User: The target is a glyoxalase from Arcicella, or possibly one domain of it. Its site is mostly helical, with some loop residues, and the binder is a nanobody.

Target sequence: MNRETDIKNIRPILTFEIEAEGELEKFQNEVLRPILKLQHELLKQIFKTYCDKRKGTFYKLSDKDKLIYIDQAVRKDMKFKHYLEGIITGVFTLEEYQNFLKNEEELTKRMVNLLVQRLQSGV

Starting nanobody: QLQLQESGPGLVKPSETLSLTCTVSGGSVSDSKYYWGWIRQPPGKGLEWIGHILFAVITLYNPSLENRVTISVDTSKNQFSLKLSSVTAADTAVYYCARADRKELGAELGEGWYRGQGTLVTVSS

Predicted complex (target, then binder):
């Protein structure tokens, strides 16, 4: 088994209406978005479990408050945020991880933004 | 039928704030089904997503621009706006206001944005 090759082979190939012009946008479109799509069903189950462990308060909220809840859970609950980040970074190749570290602060913001959007699409 | 109309100054001086407004007809900026956003295209380059707002409250910005960008909504006028501070010549572009369905596959992939006609903003002395 070759981890690097196998990881790249399981990720979907995506096409984009908005073309990547820079290194950060390219990483987002070629690495982060494919991994988020790969992990989509798992992320849904993770979020369901998160909500269930908190007495299911989420399910009783209005649509507006559900969207706010997701935003706050992913951004402000640091344990949850780091857990989700690990789900994404765990599927990086070693080269991708090194590239990620070169722009870690901004690429982490992009990753979190995409996670929020992905979970909000389910509401 | 949805219509998005950009308005604002076509010329902005360096270091000043670029300010644009989008007037929405045939829809509501408060509709929770949609992201309401701004996209720009510098001359000879591809489209760049600037940011969007959901439910008039939840904003998301391109991290490359986030320290200079504010998107806001005026629900009484059914409008949303862009402010981009400290502009330079690199901010010269055609600016589009746009709408995306947050529940459609592809919005997170840059697909499904319905754009207005666009307005050229030139940053020059």
């Amino acid at each position: 088994m070759n981890r690097e090759t196998d990881i790249k082979n399981i990720r979907p190939i995506l096409t984009f209406e908005i073309e990547a012009e820079g290194e950060l946008e390219k990483f987002q479109n070629e690495v982060l978005r494919p991994i988020l799509k790969l992990q989509h069903e798992l992320l849904k189950q993770i979020f369901k479990t998160y909500c269930d462990k908190r007495k299911g308060t989420f399910y009783k909220l209005s649509d507006k408050d559900k969207l706010i809840y997701i935003d706050q859970a992913v951004r402000k609950d640091m344990k949850f945020k780091h857990y989700l980040e690990g789900i994404i970074t765990g599927v990086f190749t070693l080269e991708e991880y090194q590239n990620f570290l070169k722009n870690e602060e901004e690429l982490t913001k992009r990753m979190v933004n995409l996670l929020v959007q992905r979970l909000q699409s389910g509401v | 039928q949805l219509q998005l109309q950009e308005s604002g100054p076509g010329l902005v001086k360096p270091s000043e704030t670029l300010s644009l407004t989008c007037t929405v007809s045939g829809g509501s900026v408060s509709d929770s089904k949609y992201y309401w956003g701004w996209i720009r295209q510098p001359p000879g380059k591809g489209l760049e997503w600037i940011g969007h707002i959901l439910f008039a409250v939840i904003t998301l910005y391109n991290p490359s621009l986030e320290n200079r960008v504010t998107i806001s909504v005026d629900t009484s006028k059914n409008q949303f706006s862009l402010k981009l501070s400290s502009v330079t010549a690199a901010d010269t572009a055609v600016y589009y206001c746009a709408r995306a369905d947050r529940k459609e596959l592809g919005a997170e992939l840059g697909e499904g944005w319905y754009r207005g006609q666009g307005t050229l903003v030139t940053v020059s002395s």

How do they meet?

Advisor: Every structure and outcome here reflects a computed view of the interface, not a measurement. Numbering is sequential along each chain, not by antibody convention.

The binder's CDR2 loop rests on target K64, L67, I68, N113 and Q117. Its framework meets target I18, E21, E106, K109 and R110, while CDR3 reaches target F16, R33, L67, Q120 and V123. Each design is compared with the template, the best so far.

User: Binder R102 lies against target L67 and hydrogen-bonds to the backbone of Q120 and V123. Binder K103 grazes target S121 and V123. Is R102M with K103V a gain or a loss for binding?

Advisor: A large predicted loss. The nanobody has no reliable placement, so new contacts cannot be described. Methionine cannot replace arginine's side-chain hydrogen bonds, a plausible cause, but the two swaps' effects are not separated.

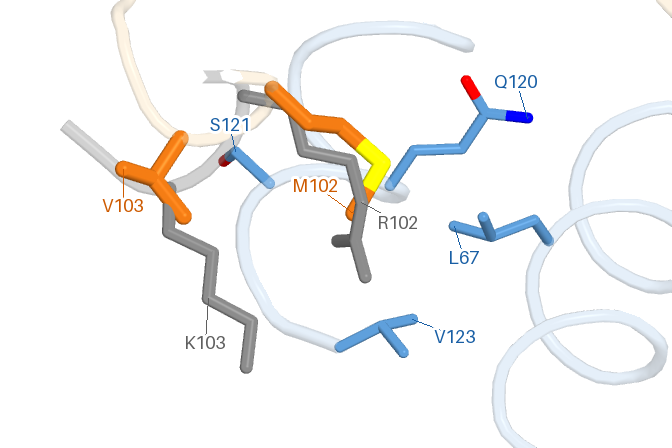
R102M and K103V near target L67, Q120, S121 and V123, with old side chains gray, new ones orange and target residues blue. Dashes in these pictures mark polar contacts in a single prediction; the text follows the consensus of the predictions, so the two can differ.

User: Binder F55, in CDR2, packs against target K64 and L67. How would you classify F55G?

Advisor: Strongly affinity-enhancing in the prediction, and this design becomes the template. Glycine only brushes target K64, but binder I58 gains contact with target D71, and the backbone of binder G106 hydrogen-bonds to target R118. Removing the ring may let the loops settle more comfortably.

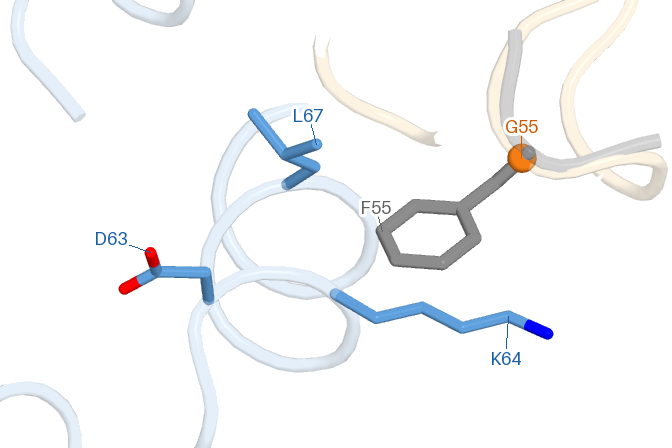
F55G beside target D63, K64 and L67.

User: Binder L54 rests on target L67, and the backbone of binder A107 hydrogen-bonds to target R118. What is the net effect of L54F with A107Q?

Advisor: A net loss in predicted binding. F54 contacts target L67 and Q120, while Q107 meets target H40 and hydrogen-bonds to S121. However, binder I58 comes off target L67. That may outweigh the additions, though neither swap can be blamed alone.

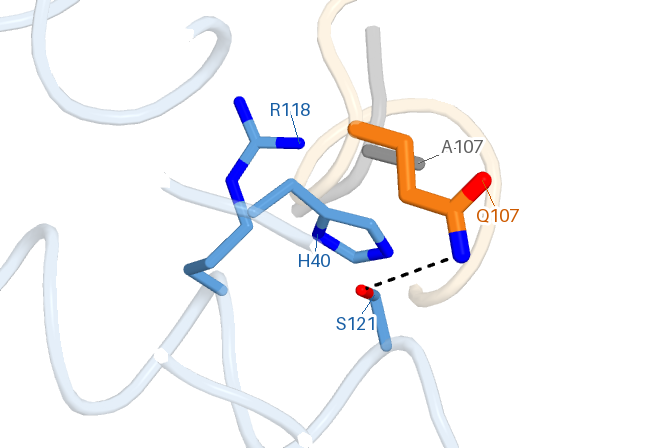
A107Q with target H40, R118 and S121.

User: Binder G106, in CDR3, has that backbone hydrogen bond to target R118. Briefly: G106Q and binding?

Advisor: Little computed effect, so the template stays. Glutamine finds no stable partner. Binder S64 loses side-chain hydrogen bonds to target E106 and R110, while binder E48 no longer sits near the similarly charged target E25. These changes may offset each other.

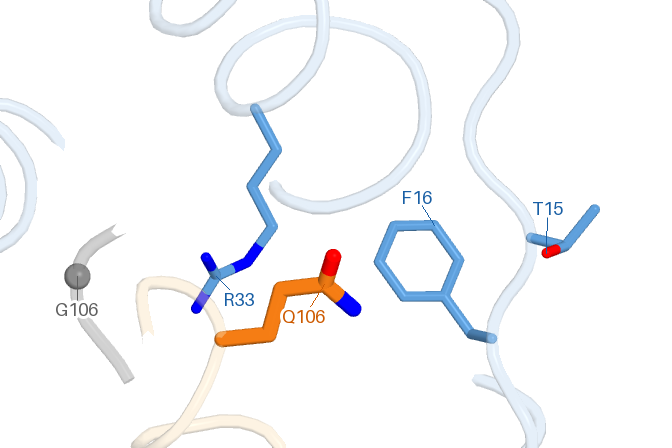
G106Q near target T15, F16 and R33, with the old binder overlaid on the new pose.

User: Binder G55 only skims target K64. Is G55L a gain or a loss, in your view?

Advisor: A loss, as modelled. Leucine packs against target K64 and L67, as phenylalanine does, and binder I58 loses its contact with L67. Both large residues fare worse than glycine, suggesting that bulk here hinders the rest of CDR2, or that the loop needs glycine's flexibility.

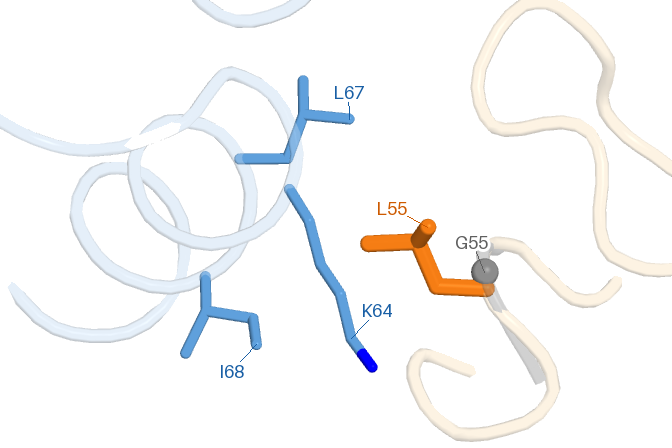
G55L beside target K64, L67 and I68.

User: Binder L60, in CDR2, leans on target N113 and Q117. Is L60S affinity-enhancing, affinity-reducing or neutral?

Advisor: Predicted to be affinity-enhancing, so it joins F55G in the template. Serine hydrogen-bonds to target N113, as does the backbone of binder Y61, and binder V57 now meets target I68. A small hydroxyl probably suits this polar patch better than a greasy leucine.

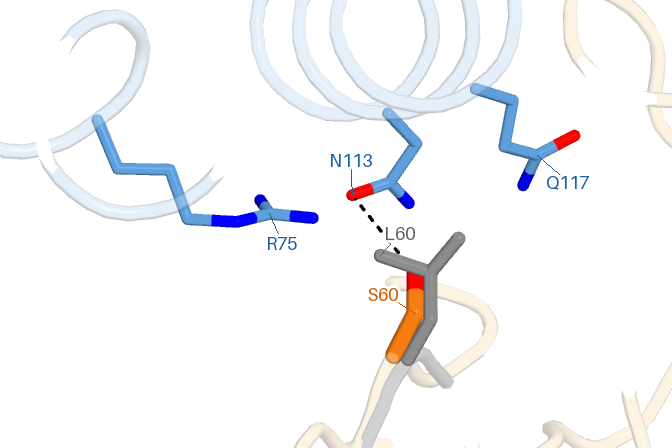
L60S among target R75, N113 and Q117.

User: In this template, binder A107 grazes target R118, and binder L109 grazes target Q28, N29 and R33. What is the net effect of A107F with L109Y?

Advisor: Essentially no net effect on predicted binding, and neither is kept. Y109 lies against target R33, but F107 hardly reaches target F16 and R33. The rings apparently bury too little surface to matter.

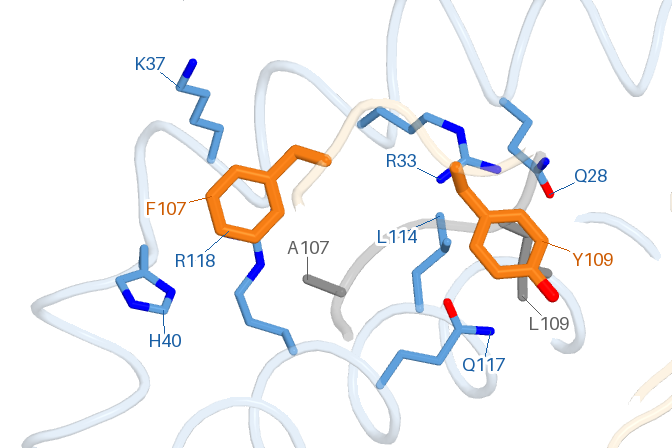
A107F and L109Y with target residues including Q28, R33 and R118.

User: Binder K103 lightly touches target S121 and V123, and binder E108 forms a salt bridge with target R118. Briefly: K103F plus E108N and binding?

Advisor: No clear effect is predicted, and the template stands. F103 settles against target S121 and V123, while N108 retains only faint contact with target R118. Added packing may compensate for the lost charge pair, or both may matter little.

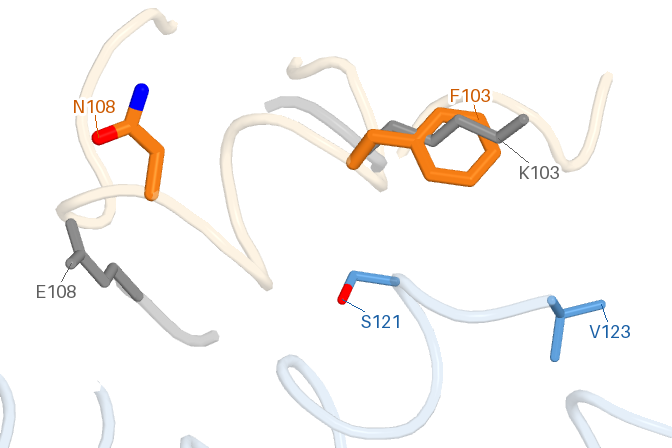
K103F and E108N with target S121 and V123, the old binder superposed on the new pose.

User: Binder I58, in CDR2, nestles against target L67, I68 and D71. Is I58N a gain or a loss?

Advisor: A large loss in computed binding. Asparagine touches and hydrogen-bonds to target D71 but gives up L67 and I68. New contacts from binder K45 to target E21 and binder V57 to target L67 do not rescue it. This hydrophobic patch seems to need a nonpolar partner at binder position 58.

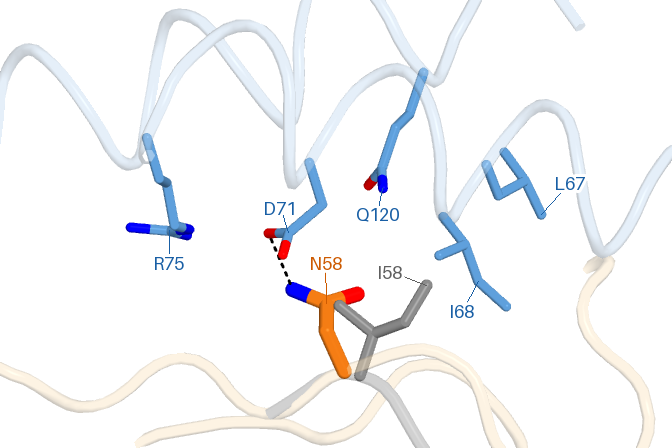
I58N with target residues including L67, I68 and D71.

User: Binder G106 now only skims target Q117, R118 and S121. How would you classify G106T?

Advisor: Neutral in the prediction, so it is not carried forward. Threonine brushes target R33, and binder L105 gains packing against target S121. Like glutamine at this position, threonine seems to find no useful partner.

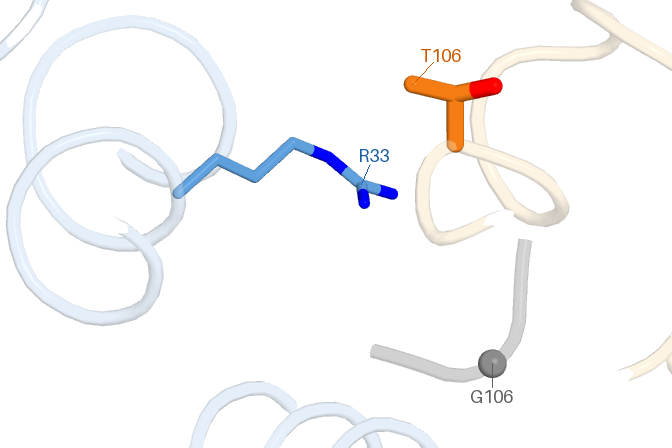
G106T near target R33, with the old binder overlaid on the new pose.

User: Binder Y35, in CDR1, hydrogen-bonds to target Q120. What is the net effect of Y35M?

Advisor: No appreciable change in expected binding, and tyrosine stays. Methionine just reaches target Q117. Binder K103 gains contact with target S121, and binder E104 and L105 with target Q117. Binder L47 leaves target I18 and binder S60 loses its bond to target N113, while the like-charge pairing of binder E48 and target E25 disappears. The trades may roughly balance.

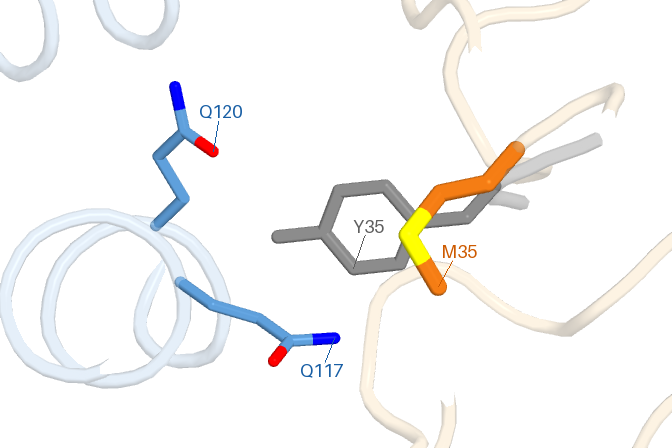
Y35M beside target Q117 and Q120.

User: Binder L109 has only glancing contact with target Q28, N29 and R33. Briefly: L109F and binding?

Advisor: No real effect, as modelled, so the template holds. Phenylalanine merely grazes target R33. Binder L105 gains contact with target S121, while binder V57 loses target I68. The ring appears to find no pocket.

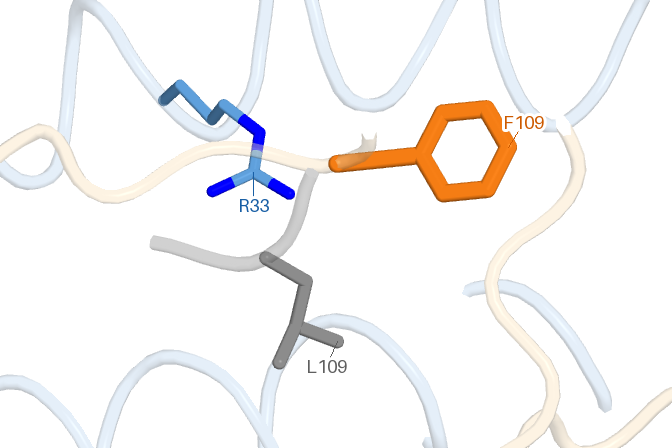
L109F near target R33, with the old binder superposed on the new pose.

User: From that same loosely placed leucine, is L109D a gain or a loss?

Advisor: Seemingly neither; the prediction is a wash, and leucine stays. Aspartate contacts target L14 and K37 and forms a salt bridge with the lysine. The contacts do not explain why this brings no gain.

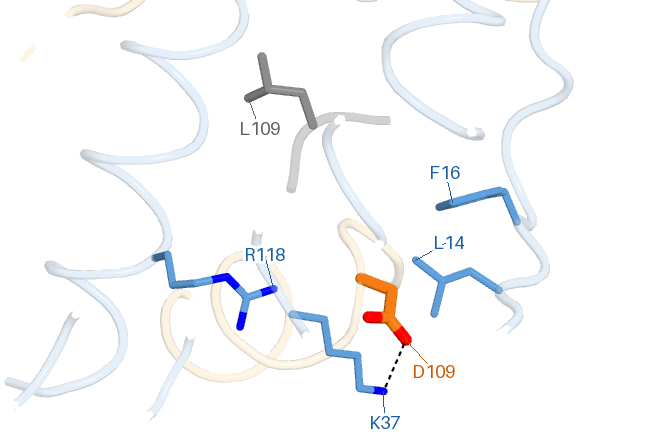
L109D among target L14, F16, K37 and R118.

User: Binder L105 brushes target Q117, and binder G106 brushes target Q117, R118 and S121. How would you classify L105P with G106D?

Advisor: Affinity-enhancing by prediction, and both swaps enter the template. P105 rests on target R118 and S121, while D106 lies against target K37 and forms a salt bridge with R118. Binder E108 also gains contact with target F16 and a hydrogen bond to the backbone of E17. Proline may steady CDR3 while aspartate complements the basic patch, but neither is isolated as the cause.

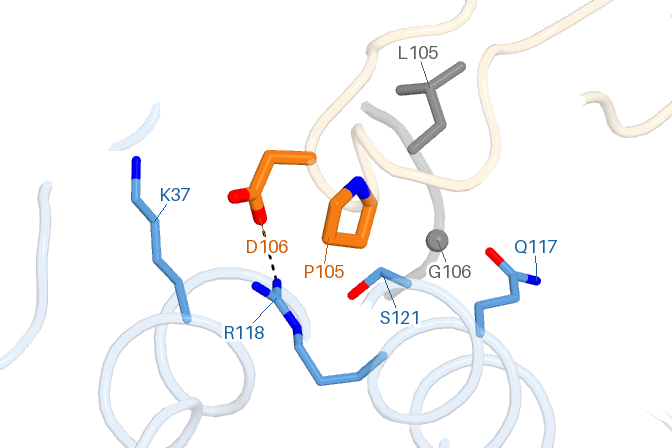
L105P and G106D with target K37, Q117, R118 and S121.

User: Binder K103 still makes only slight contact with target S121 and V123. What is the net effect of K103I?

Advisor: No net effect to speak of in predicted binding, so lysine stays. Isoleucine skims target S121. The backbone of binder G46 gains a hydrogen bond to target E21, and binder D106 a salt bridge to target K37, without evident benefit. Position 103 itself probably contributes little.

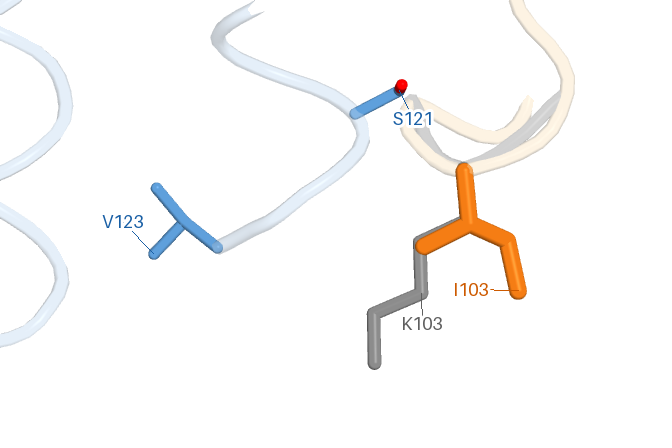
K103I beside target S121 and V123.

User: Which design is best overall?

Advisor: The one carrying F55G, L60S, L105P and G106D. It is predicted to bind far better than the start, with a confidently modelled interface.

Its sequence: QLQLQESGPGLVKPSETLSLTCTVSGGSVSDSKYYWGWIRQPPGKGLEWIGHILGAVITSYNPSLENRVTISVDTSKNQFSLKLSSVTAADTAVYYCARADRKEPDAELGEGWYRGQGTLVTVSS

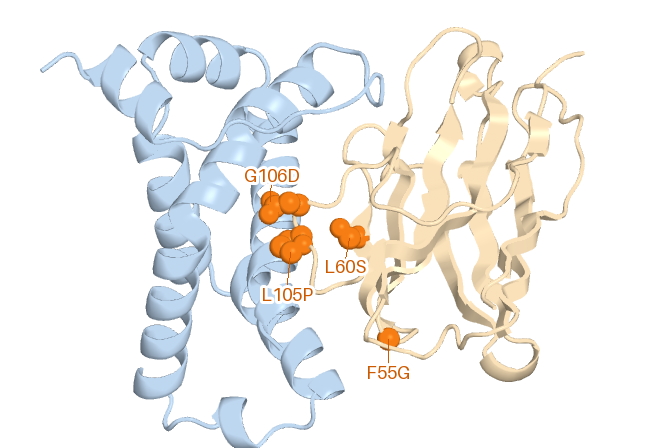
The whole final complex, with the target pale blue, the binder pale orange and side chains that differ from the start as orange spheres.

User: What does this target want from a binder?

Advisor: The predictions favor a nonpolar side chain at binder position 58 covering target L67 and I68, supported by binder L54 and V57. They favor glycine at binder 55, and a small polar residue at 60 for hydrogen bonds to target R75 and N113.

In CDR3, they favor proline at 105 together with aspartate at 106, facing target K37, R118 and S121. Binder R102 looks worth keeping for its bonds to the target backbone, although that evidence comes from a double swap. Binder framework residues N62, P63, S64 and E66 engage target E106, K109 and R110, but no swap tests them directly.

The predictions argue against bulk at binder 55, a polar residue at 58, and the pairs R102M with K103V and L54F with A107Q. They give no reason to add rings or a negative charge at binder 109, and they disfavor extra contacts that come at the cost of binder I58's hold on target L67.